Biochemist: A tryptophan sits on a helix of this target, close to a run of glutamates. The protein is a bacterial dinitrogenase iron-molybdenum cofactor biosynthesis domain-containing protein, and the binder is an antibody Fv.

Target: MKIVIISKAEYVAPRFDLATEVTIYSVISGRTKGEPRTVLLPGPSGDDLCGLILKEDANMIVCGGIEEEHYQYLVWKKIKVVDRVIGKTADVLSLALAGNLQAGAIVRGEVDGGSEK

Starting Fv: VH: EVQLVESGGDLVKPGGSLKLSCAASGFTVSKYRMSWVRQTPDKRLEWVATIYPRVPDIYYPDTVKGRFTISRDNAKNTLYLQMSSLKSEDTAMYYCTRADINFGPRPTQYDYWGQGTSVTVSS VL: NIMMTQSPSSLAVSAGEKVTMNCKSSQSLFVSYLGKNRLAWYQQKPGQSPKLLIYWASNRASGVPDRFTGSGSGTDFTLTISSVQTEDLAVYYCHQWSSSSQETFGGGTKLEIK

Here is the predicted structure of the unmutated complex.
Amino acid sequence: MKIVIISKAEYVAPRFDLATEVTIYSVISGRTKGEPRTVLLPGPSGDDLCGLILKEDANMIVCGGIEEEHYQYLVWKKIKVVDRVIGKTADVLSLALAGNLQAGAIVRGEVDGGSEK
Amino acid sequence: EVQLVESGGDLVKPGGSLKLSCAASGFTVSKYRMSWVRQTPDKRLEWVATIYPRVPDIYYPDTVKGRFTISRDNAKNTLYLQMSSLKSEDTAMYYCTRADINFGPRPTQYDYWGQGTSVTVSS
Amino acid sequence: NIMMTQSPSSLAVSAGEKVTMNCKSSQSLFVSYLGKNRLAWYQQKPGQSPKLLIYWASNRASGVPDRFTGSGSGTDFTLTISSVQTEDLAVYYCHQWSSSSQETFGGGTKLEIK
Repeated sequence: MKIVIISKAEYVAPRFDLATEVTIYSVISGRTKGEPRTVLLPGPSGDDLCGLILKEDANMIVCGGIEEEHYQYLVWKKIKVVDRVIGKTADVLSLALAGNLQAGAIVRGEVDGGSEK
Repeated sequence: EVQLVESGGDLVKPGGSLKLSCAASGFTVSKYRMSWVRQTPDKRLEWVATIYPRVPDIYYPDTVKGRFTISRDNAKNTLYLQMSSLKSEDTAMYYCTRADINFGPRPTQYDYWGQGTSVTVSS
Repeated sequence: NIMMTQSPSSLAVSAGEKVTMNCKSSQSLFVSYLGKNRLAWYQQKPGQSPKLLIYWASNRASGVPDRFTGSGSGTDFTLTISSVQTEDLAVYYCHQWSSSSQETFGGGTKLEIK
């Protein structure tokens, strides 16, 4: 199973079509296997990003805002899209592995536990 | 049968406001990409607004951004275009259109158009 | 913005003749992961609303006769009518949707029947 987070440094990128970086996680039995792999794009392109997601055989992507044509294509290819996510990639990944990541999630760090806004 | 019926077109002065309506039947507006496309007196077609099924995915060209607002009322199955700060360049026939957004055997572009409603912006 | 240029602006032919009209975009409309071009053709008969003829550059919409053929890729596209009928009197528009925020139509080609 592969989870791809559309990233900007340590965070989920705000916009799918402007992102130049993805972080790819290999997941076996609910746990990550090995180190995550970071792939850089030559420039922002939602079309090229869809191509990369397909080439990587992603099962799930996590992103910020995504244009509807790209969303509908990825869903049509049986890829789960969790969009409009805000947070650090590590925290977001933890929720995804636990099956608790929902579209529109604002994911806060563990510093204040569940009381963070 | 799919039908789109536009209304609300009128003669207005520059700087004025107008709200167009598009009553839909034979399909559910909230399941389709819905757009407004206008045809100017010289017969050019110009895209002016799009709303997608998933909230809130709305797009405008720079020529109308900040002046026009597309919206829909799902209970009434009706699409709207609120226009403000109208200019003479906004004079056109305004069409309501739809497009299928599903990637399948036959994805289409603007496959149904209404009859249009006429907007004239003149001193 | 992507500029769409249609040529010729108008033409007149006799019924039964072959007609070719062109649409050029200022940037490529080909999308590699789809293997498709984001281009459509519309027909607008006098006094009517536009009607979809061709989508993805070459796919005929439902009910469109076989005499209508869309072709081309990248920046150069062609609509061909193999044997023009009198009911084909119309203006023909090409249309691109390179992104959700960028859609443009060509200026149109007016087809008249002599």

Structural biologist: Every structure and outcome here is a model's prediction, plausible but untested by experiment. Numbering is sequential along each chain. Residues marked heavy or light are the antibody's, and the rest are the target's.

Biochemist: The first round makes heavy P56D in CDR-H2, with heavy R106E and heavy Q109E in CDR-H3. None of the originals has a steady contact. Is predicted binding better, worse or the same?

Structural biologist: Far worse, and the model cannot place the variant reliably. Three new carboxylates may be repelled by this acidic site.

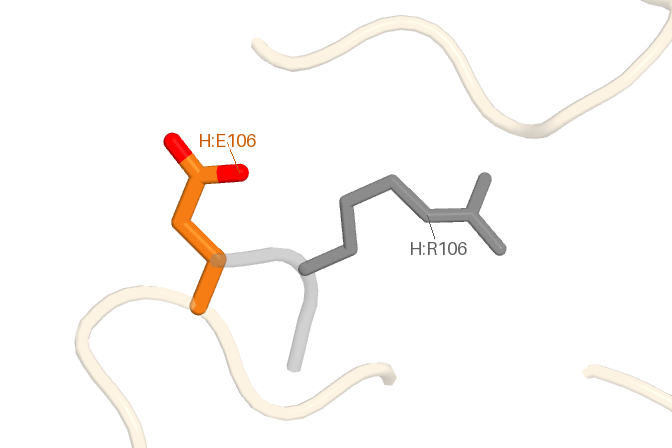
Heavy R106E on the baseline pose, with no target residue near enough to draw; close-ups show old side chains gray, new ones orange and the target blue. Here and below, any dashes link polar atoms that lie close in one sampled model; the text goes by what most predictions agree on, which may be fewer bonds.

Biochemist: Next come heavy R54G, heavy I101V and light R38N. Heavy R54 forms salt bridges with E68 and D83, light R38 with D47 and E69, and heavy I101 touches Q72. Improvement or regression?

Structural biologist: A large predicted regression, with no dependable pose. Removing both arginines probably costs the charge pairing, though the valine may contribute.

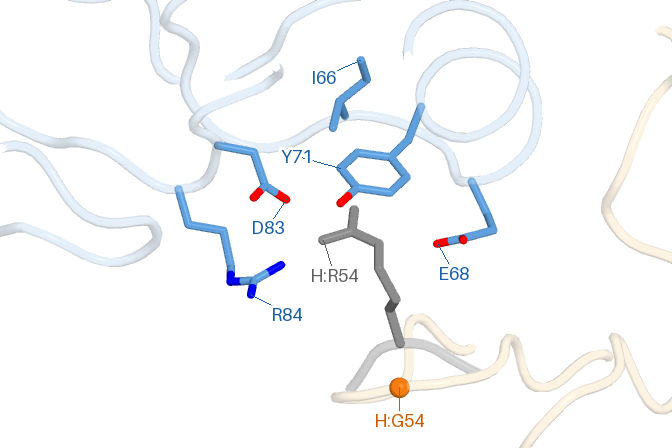
Heavy R54G on the baseline pose, near E68, Y71 and D83.

Biochemist: Take heavy Y52D and heavy P53S in CDR-H2, plus light E103Q. Only the tyrosine has a steady contact, against E68. How well does this bind?

Structural biologist: Probably better than before, so it becomes the baseline. Heavy D52 still lies against E68, while heavy S53 and heavy R54 gain hydrogen bonds to it. Serine offers a hydroxyl and a backbone NH that proline lacks, which may outweigh having aspartate beside glutamate. Light Q103 stays clear of the target.

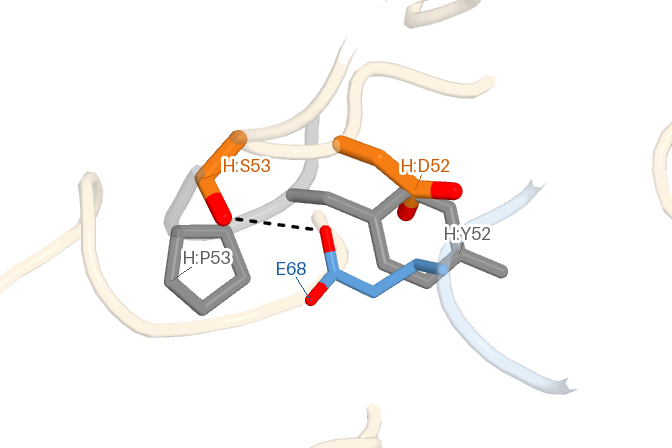
Heavy Y52D and heavy P53S beside E68.

Biochemist: Now heavy Y59K, heavy I101T and light Y33E. Heavy Y59 grazes E67, heavy I101 now meets E68, and light Y33 in CDR-L1 covers D47, C50, G51, L54 and Y73. An upgrade?

Structural biologist: No, a large predicted downgrade, with the pose uncertain. I suspect swapping a broad ring for a carboxylate near D47, though that change isn't isolated.

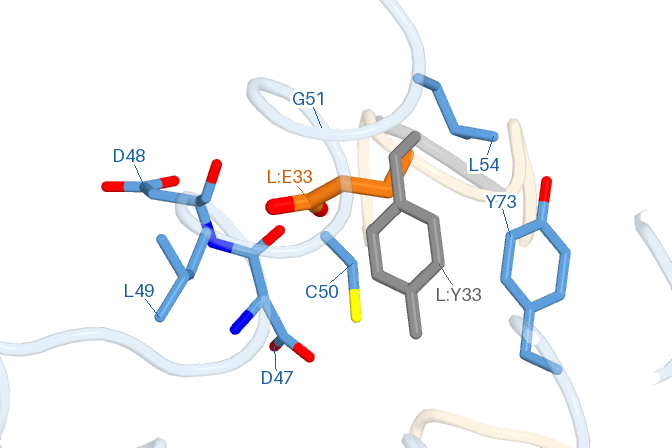
Light Y33E on the baseline pose, near D47, C50 and Y73.

Biochemist: Heavy N102 hydrogen-bonds to Q72, light V31 touches D47, and light S100 hydrogen-bonds to E67. Do heavy N102S, light V31D and light S100G make the association less stable?

Structural biologist: Yes, much less stable in the model, which finds no convincing placement. Two hydrogen bonds are at risk, and another acid approaches D47.

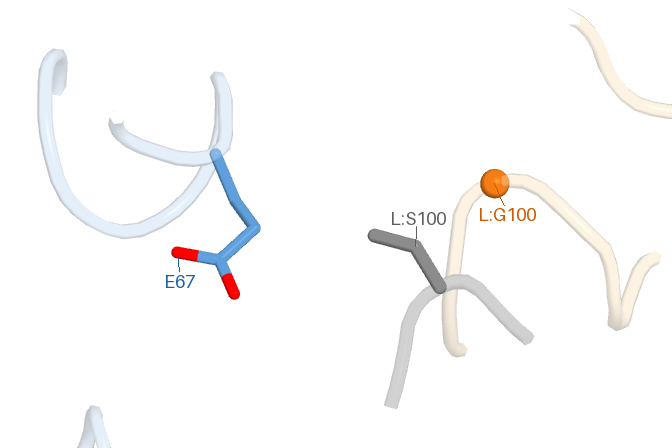
Light S100G beside E67.

Biochemist: Consider heavy V55I, heavy P56A and heavy P105E. In this baseline the valine touches R84 and shares a backbone hydrogen bond with I66, heavy P56 rests on G65 and I66, and heavy P105 has no steady partner. Better, worse or the same?

Structural biologist: Predicted to be worse. Heavy I55 keeps R84 but loses the hydrogen bond, and heavy A56 and heavy E105 hold nothing. CDR-H2 may sit less snugly.

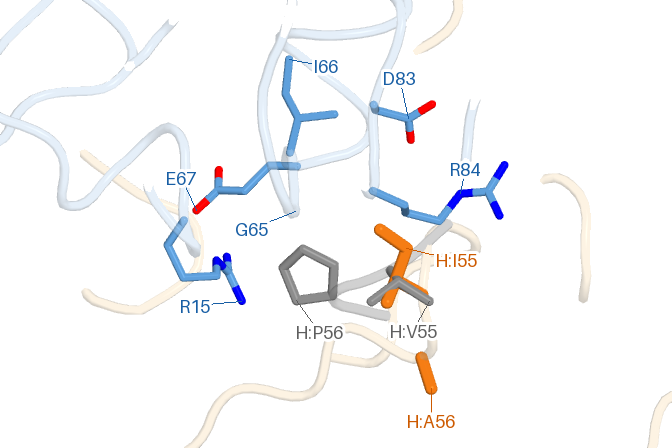
Heavy V55I and heavy P56A near G65, I66 and R84.

Biochemist: Then heavy P56L, heavy N102S and light L34A, whose originals contact G65 and I66, Q72, and Y73 respectively. Improvement or regression?

Structural biologist: A predicted regression. Heavy L56 loses contact, heavy S102 only brushes Q72, and light A34 hardly reaches Y73. Those last two side chains may simply be too short.

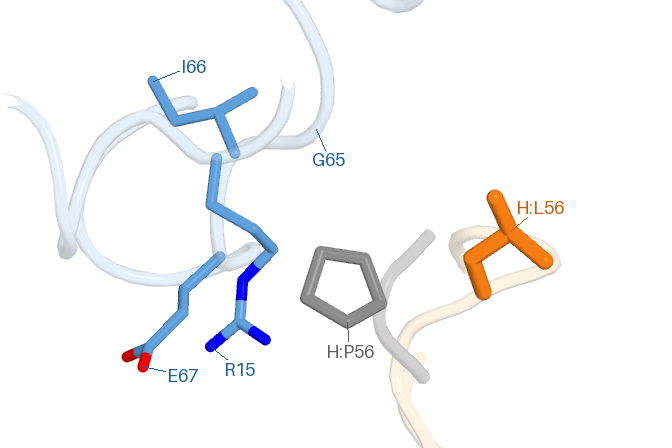
Heavy P56L near G65 and I66.

Biochemist: What about heavy P56I, heavy Y110M and light L34I? The proline rests on G65 and I66, the leucine on Y73, and the tyrosine has no steady contact. How well does it bind?

Structural biologist: Probably better, and all three carry forward. Light I34 keeps a hydrophobic side chain on Y73, while heavy I56 and heavy M110 make no lasting contact and light V31 eases off D47. The contacts don't explain the gain. They do suggest that losing the proline's packing needn't be costly.

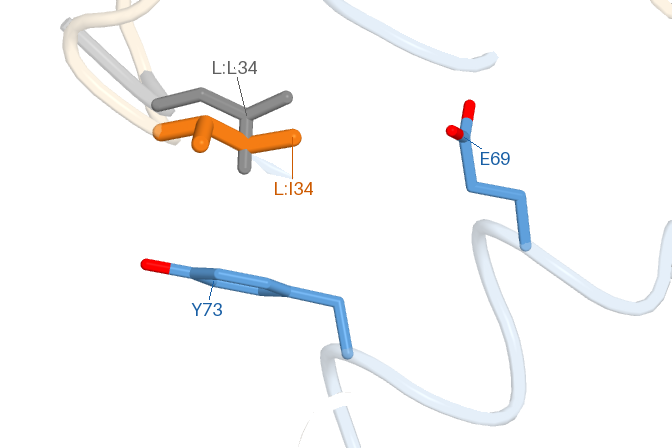
Light L34I near E69 and Y73.

Biochemist: Next are heavy R54K, heavy D57N and heavy I101V. The arginine engages E68, Y71 and D83, the aspartate skims I66 and E67, and the isoleucine spans E68 and E69. An upgrade?

Structural biologist: No, a large predicted downgrade. Heavy K54 keeps Y71 and D83 but loses E68, heavy V101 loses E69, and heavy F103 also slips off E69. Heavy N57 gains a hydrogen bond to the I66 backbone. Thinner coverage of the glutamates may outweigh that.

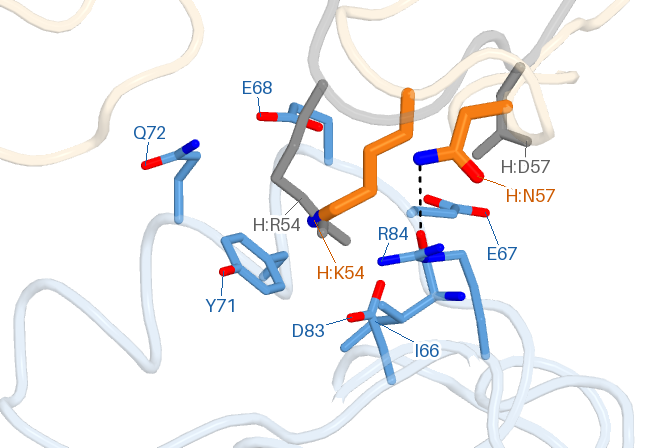
Heavy R54K and heavy D57N near I66, E68, Y71 and D83.

Biochemist: Heavy D52Y and heavy S53P restore the original residues, alongside heavy V55I and heavy I101L. The aspartate and serine contact E68, the valine R84, and the isoleucine E68 and E69. Is the association less stable?

Structural biologist: Yes, predicted to be much less stable. Heavy Y52 hydrogen-bonds to E69, and salt bridges appear from heavy R33 to E69 and heavy R54 to E68. But heavy P53 cannot donate hydrogen bonds, heavy I55 leaves R84, and heavy L101 shifts to Q72. The serine's hold on E68 may matter more than extra charge pairs.

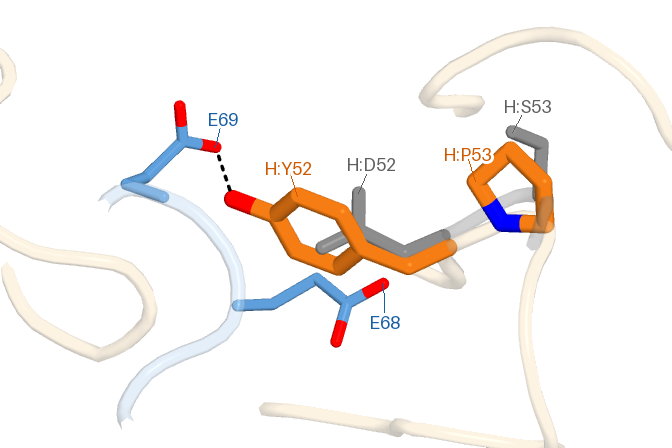
Heavy D52Y and heavy S53P near E68 and E69, with the old binder laid onto the new pose.

Biochemist: Now heavy S53Y, heavy R54P and light Y33L. The serine bonds to E68, the arginine engages E68, Y71 and D83, and the tyrosine covers the patch from D47 to Y73. Better, worse or the same?

Structural biologist: Far worse by prediction, with no trustworthy pose. Both chains have major contacts altered, so the blame can't be divided.

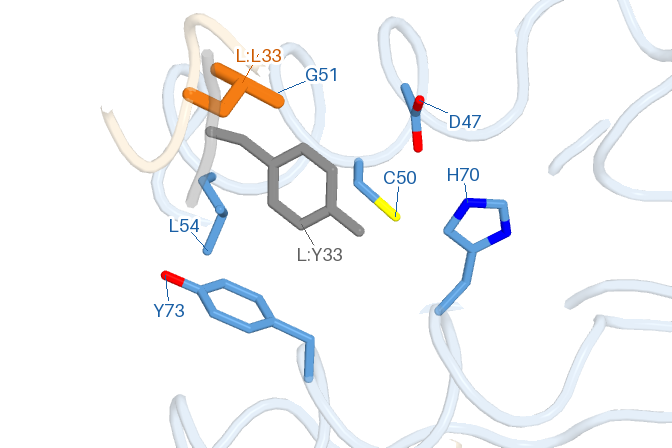
Light Y33L on the baseline pose, near D47, C50, H70 and Y73.

Biochemist: Take heavy V55G, heavy D57N, heavy Q109G and light V31A. Heavy V55 touches R84, heavy D57 skims I66 and E67, heavy Q109 has no steady partner, and light V31 grazes D47. Improvement or regression?

Structural biologist: A predicted improvement, and the new baseline. Heavy N57 hydrogen-bonds to the I66 backbone, and heavy I56 takes over R84 from the lost valine. Light Y33 gives up G51 but gains H70 and a hydrogen bond to E69, while heavy R54 releases E68. Shedding an acid plausibly helps, though heavy D57N also appeared in a losing variant and can't take sole credit.

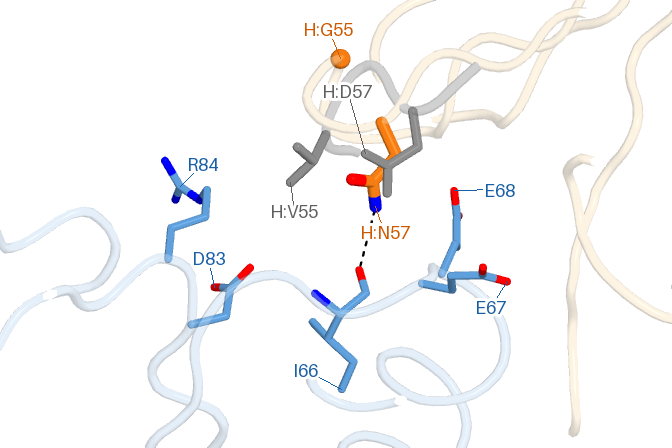
Heavy D57N and heavy V55G near I66, E67 and R84.

Biochemist: This round makes light F30H, light S32V, light Y33N and light S100Y. The tyrosine contacts D47, C50, E69, H70 and Y73, while the others brush D47, D48 and E67 respectively. How well does it bind?

Structural biologist: Probably far less well. Light N33 holds only D47, hydrogen-bonding to its backbone. Light Y100 reaches E69, but heavy I101 and heavy F103 lose it. A small amide seems unable to replace the ring's broad surface.

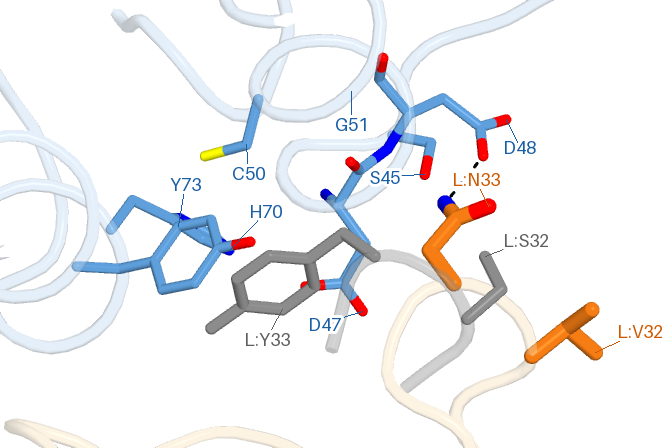
Light Y33N and light S32V near D47, D48, C50 and Y73.

Biochemist: Then heavy S53Y, heavy R54K, heavy F103M and light S32Y. Heavy S53 bonds to E68, heavy R54 meets Y71 and D83, heavy F103 lies against E69, Q72, Y73 and W76, and light S32 skims D48. An upgrade?

Structural biologist: No, a large predicted downgrade without a reliable pose. Tyrosine may crowd E68, and methionine lacks a flat face for the target's aromatics.

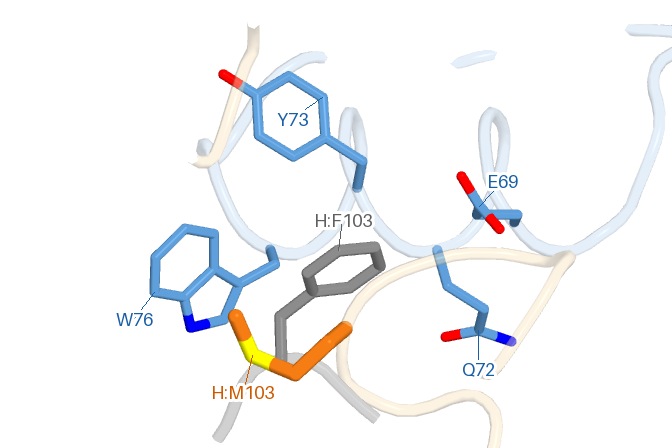
Heavy F103M on the baseline pose, near E69, Q72, Y73 and W76.

Biochemist: Consider heavy I56L, heavy F103L and heavy G104A. The isoleucine touches R84, the phenylalanine fills the patch by Y73 and W76, and the glycine brushes W76. Less stable?

Structural biologist: Yes, the modelled association is less stable. Heavy L56 keeps R84, but heavy L103 and heavy A104 have no steady contact, and light W97 loses its hydrogen bond to E69. New bonds to E68 and D48 apparently don't make up for the missing ring.

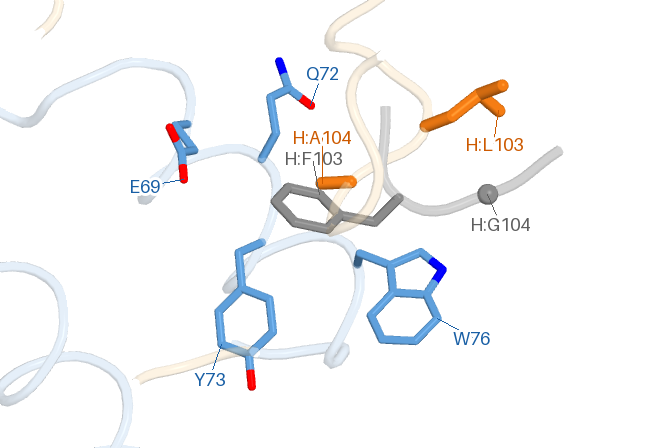
Heavy F103L and heavy G104A near Y73 and W76.

Biochemist: Now heavy R33Y in CDR-H1, heavy Y59L and heavy G104N. The arginine grazes E68, the tyrosine rests on E67, and the glycine brushes W76. Better, worse or the same?

Structural biologist: Predicted to be far worse. Heavy Y33 settles against E68 while heavy I101 loses it, heavy L59 leaves E67, and heavy N104 still only brushes W76. Losing a positive charge near the glutamates may also hurt.

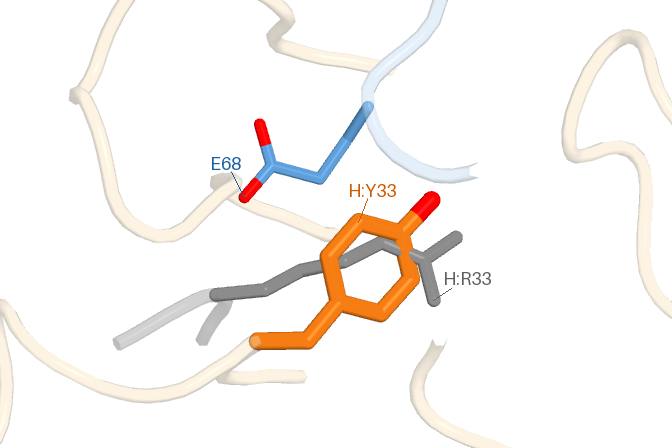
Heavy R33Y beside E68.

Biochemist: Which design is best overall?

Structural biologist: The one from the twelfth round, predicted to bind far better than the start, with a confidently modelled interface. Its heavy chain carries Y52D, P53S, V55G, P56I, D57N, Q109G and Y110M, and its light chain V31A, L34I and E103Q.

Final Fv: VH: EVQLVESGGDLVKPGGSLKLSCAASGFTVSKYRMSWVRQTPDKRLEWVATIDSRGINIYYPDTVKGRFTISRDNAKNTLYLQMSSLKSEDTAMYYCTRADINFGPRPTGMDYWGQGTSVTVSS VL: NIMMTQSPSSLAVSAGEKVTMNCKSSQSLFASYIGKNRLAWYQQKPGQSPKLLIYWASNRASGVPDRFTGSGSGTDFTLTISSVQTEDLAVYYCHQWSSSSQQTFGGGTKLEIK

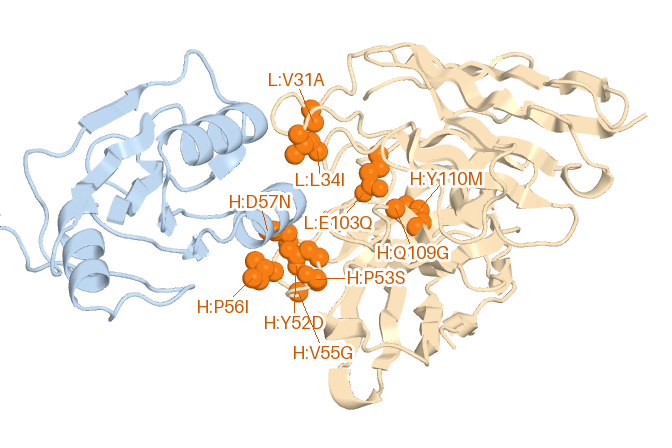
The final complex, with the target pale blue, the binder pale orange and changed side chains as orange spheres.

Biochemist: So what does this target want?

Structural biologist: The predictions favor hydrogen-bond donors and arginines for its acids: heavy S53 at E68, heavy R54 at D83, light R38 at D47 and E69, and light W97 at E69, with heavy N57 on the I66 backbone. They also favor aromatic rings, with heavy F103 against Y73 and W76, light Y33 across C50, H70 and Y73, and heavy Y59 on E67. Isoleucines at heavy 56, heavy 101 and light 34 fill in around them.

They disfavor replacing those rings or arginines, putting proline or tyrosine at heavy 53, and adding acids, although heavy D52 is tolerated. Every round combines several changes, so each of these preferences is an inference.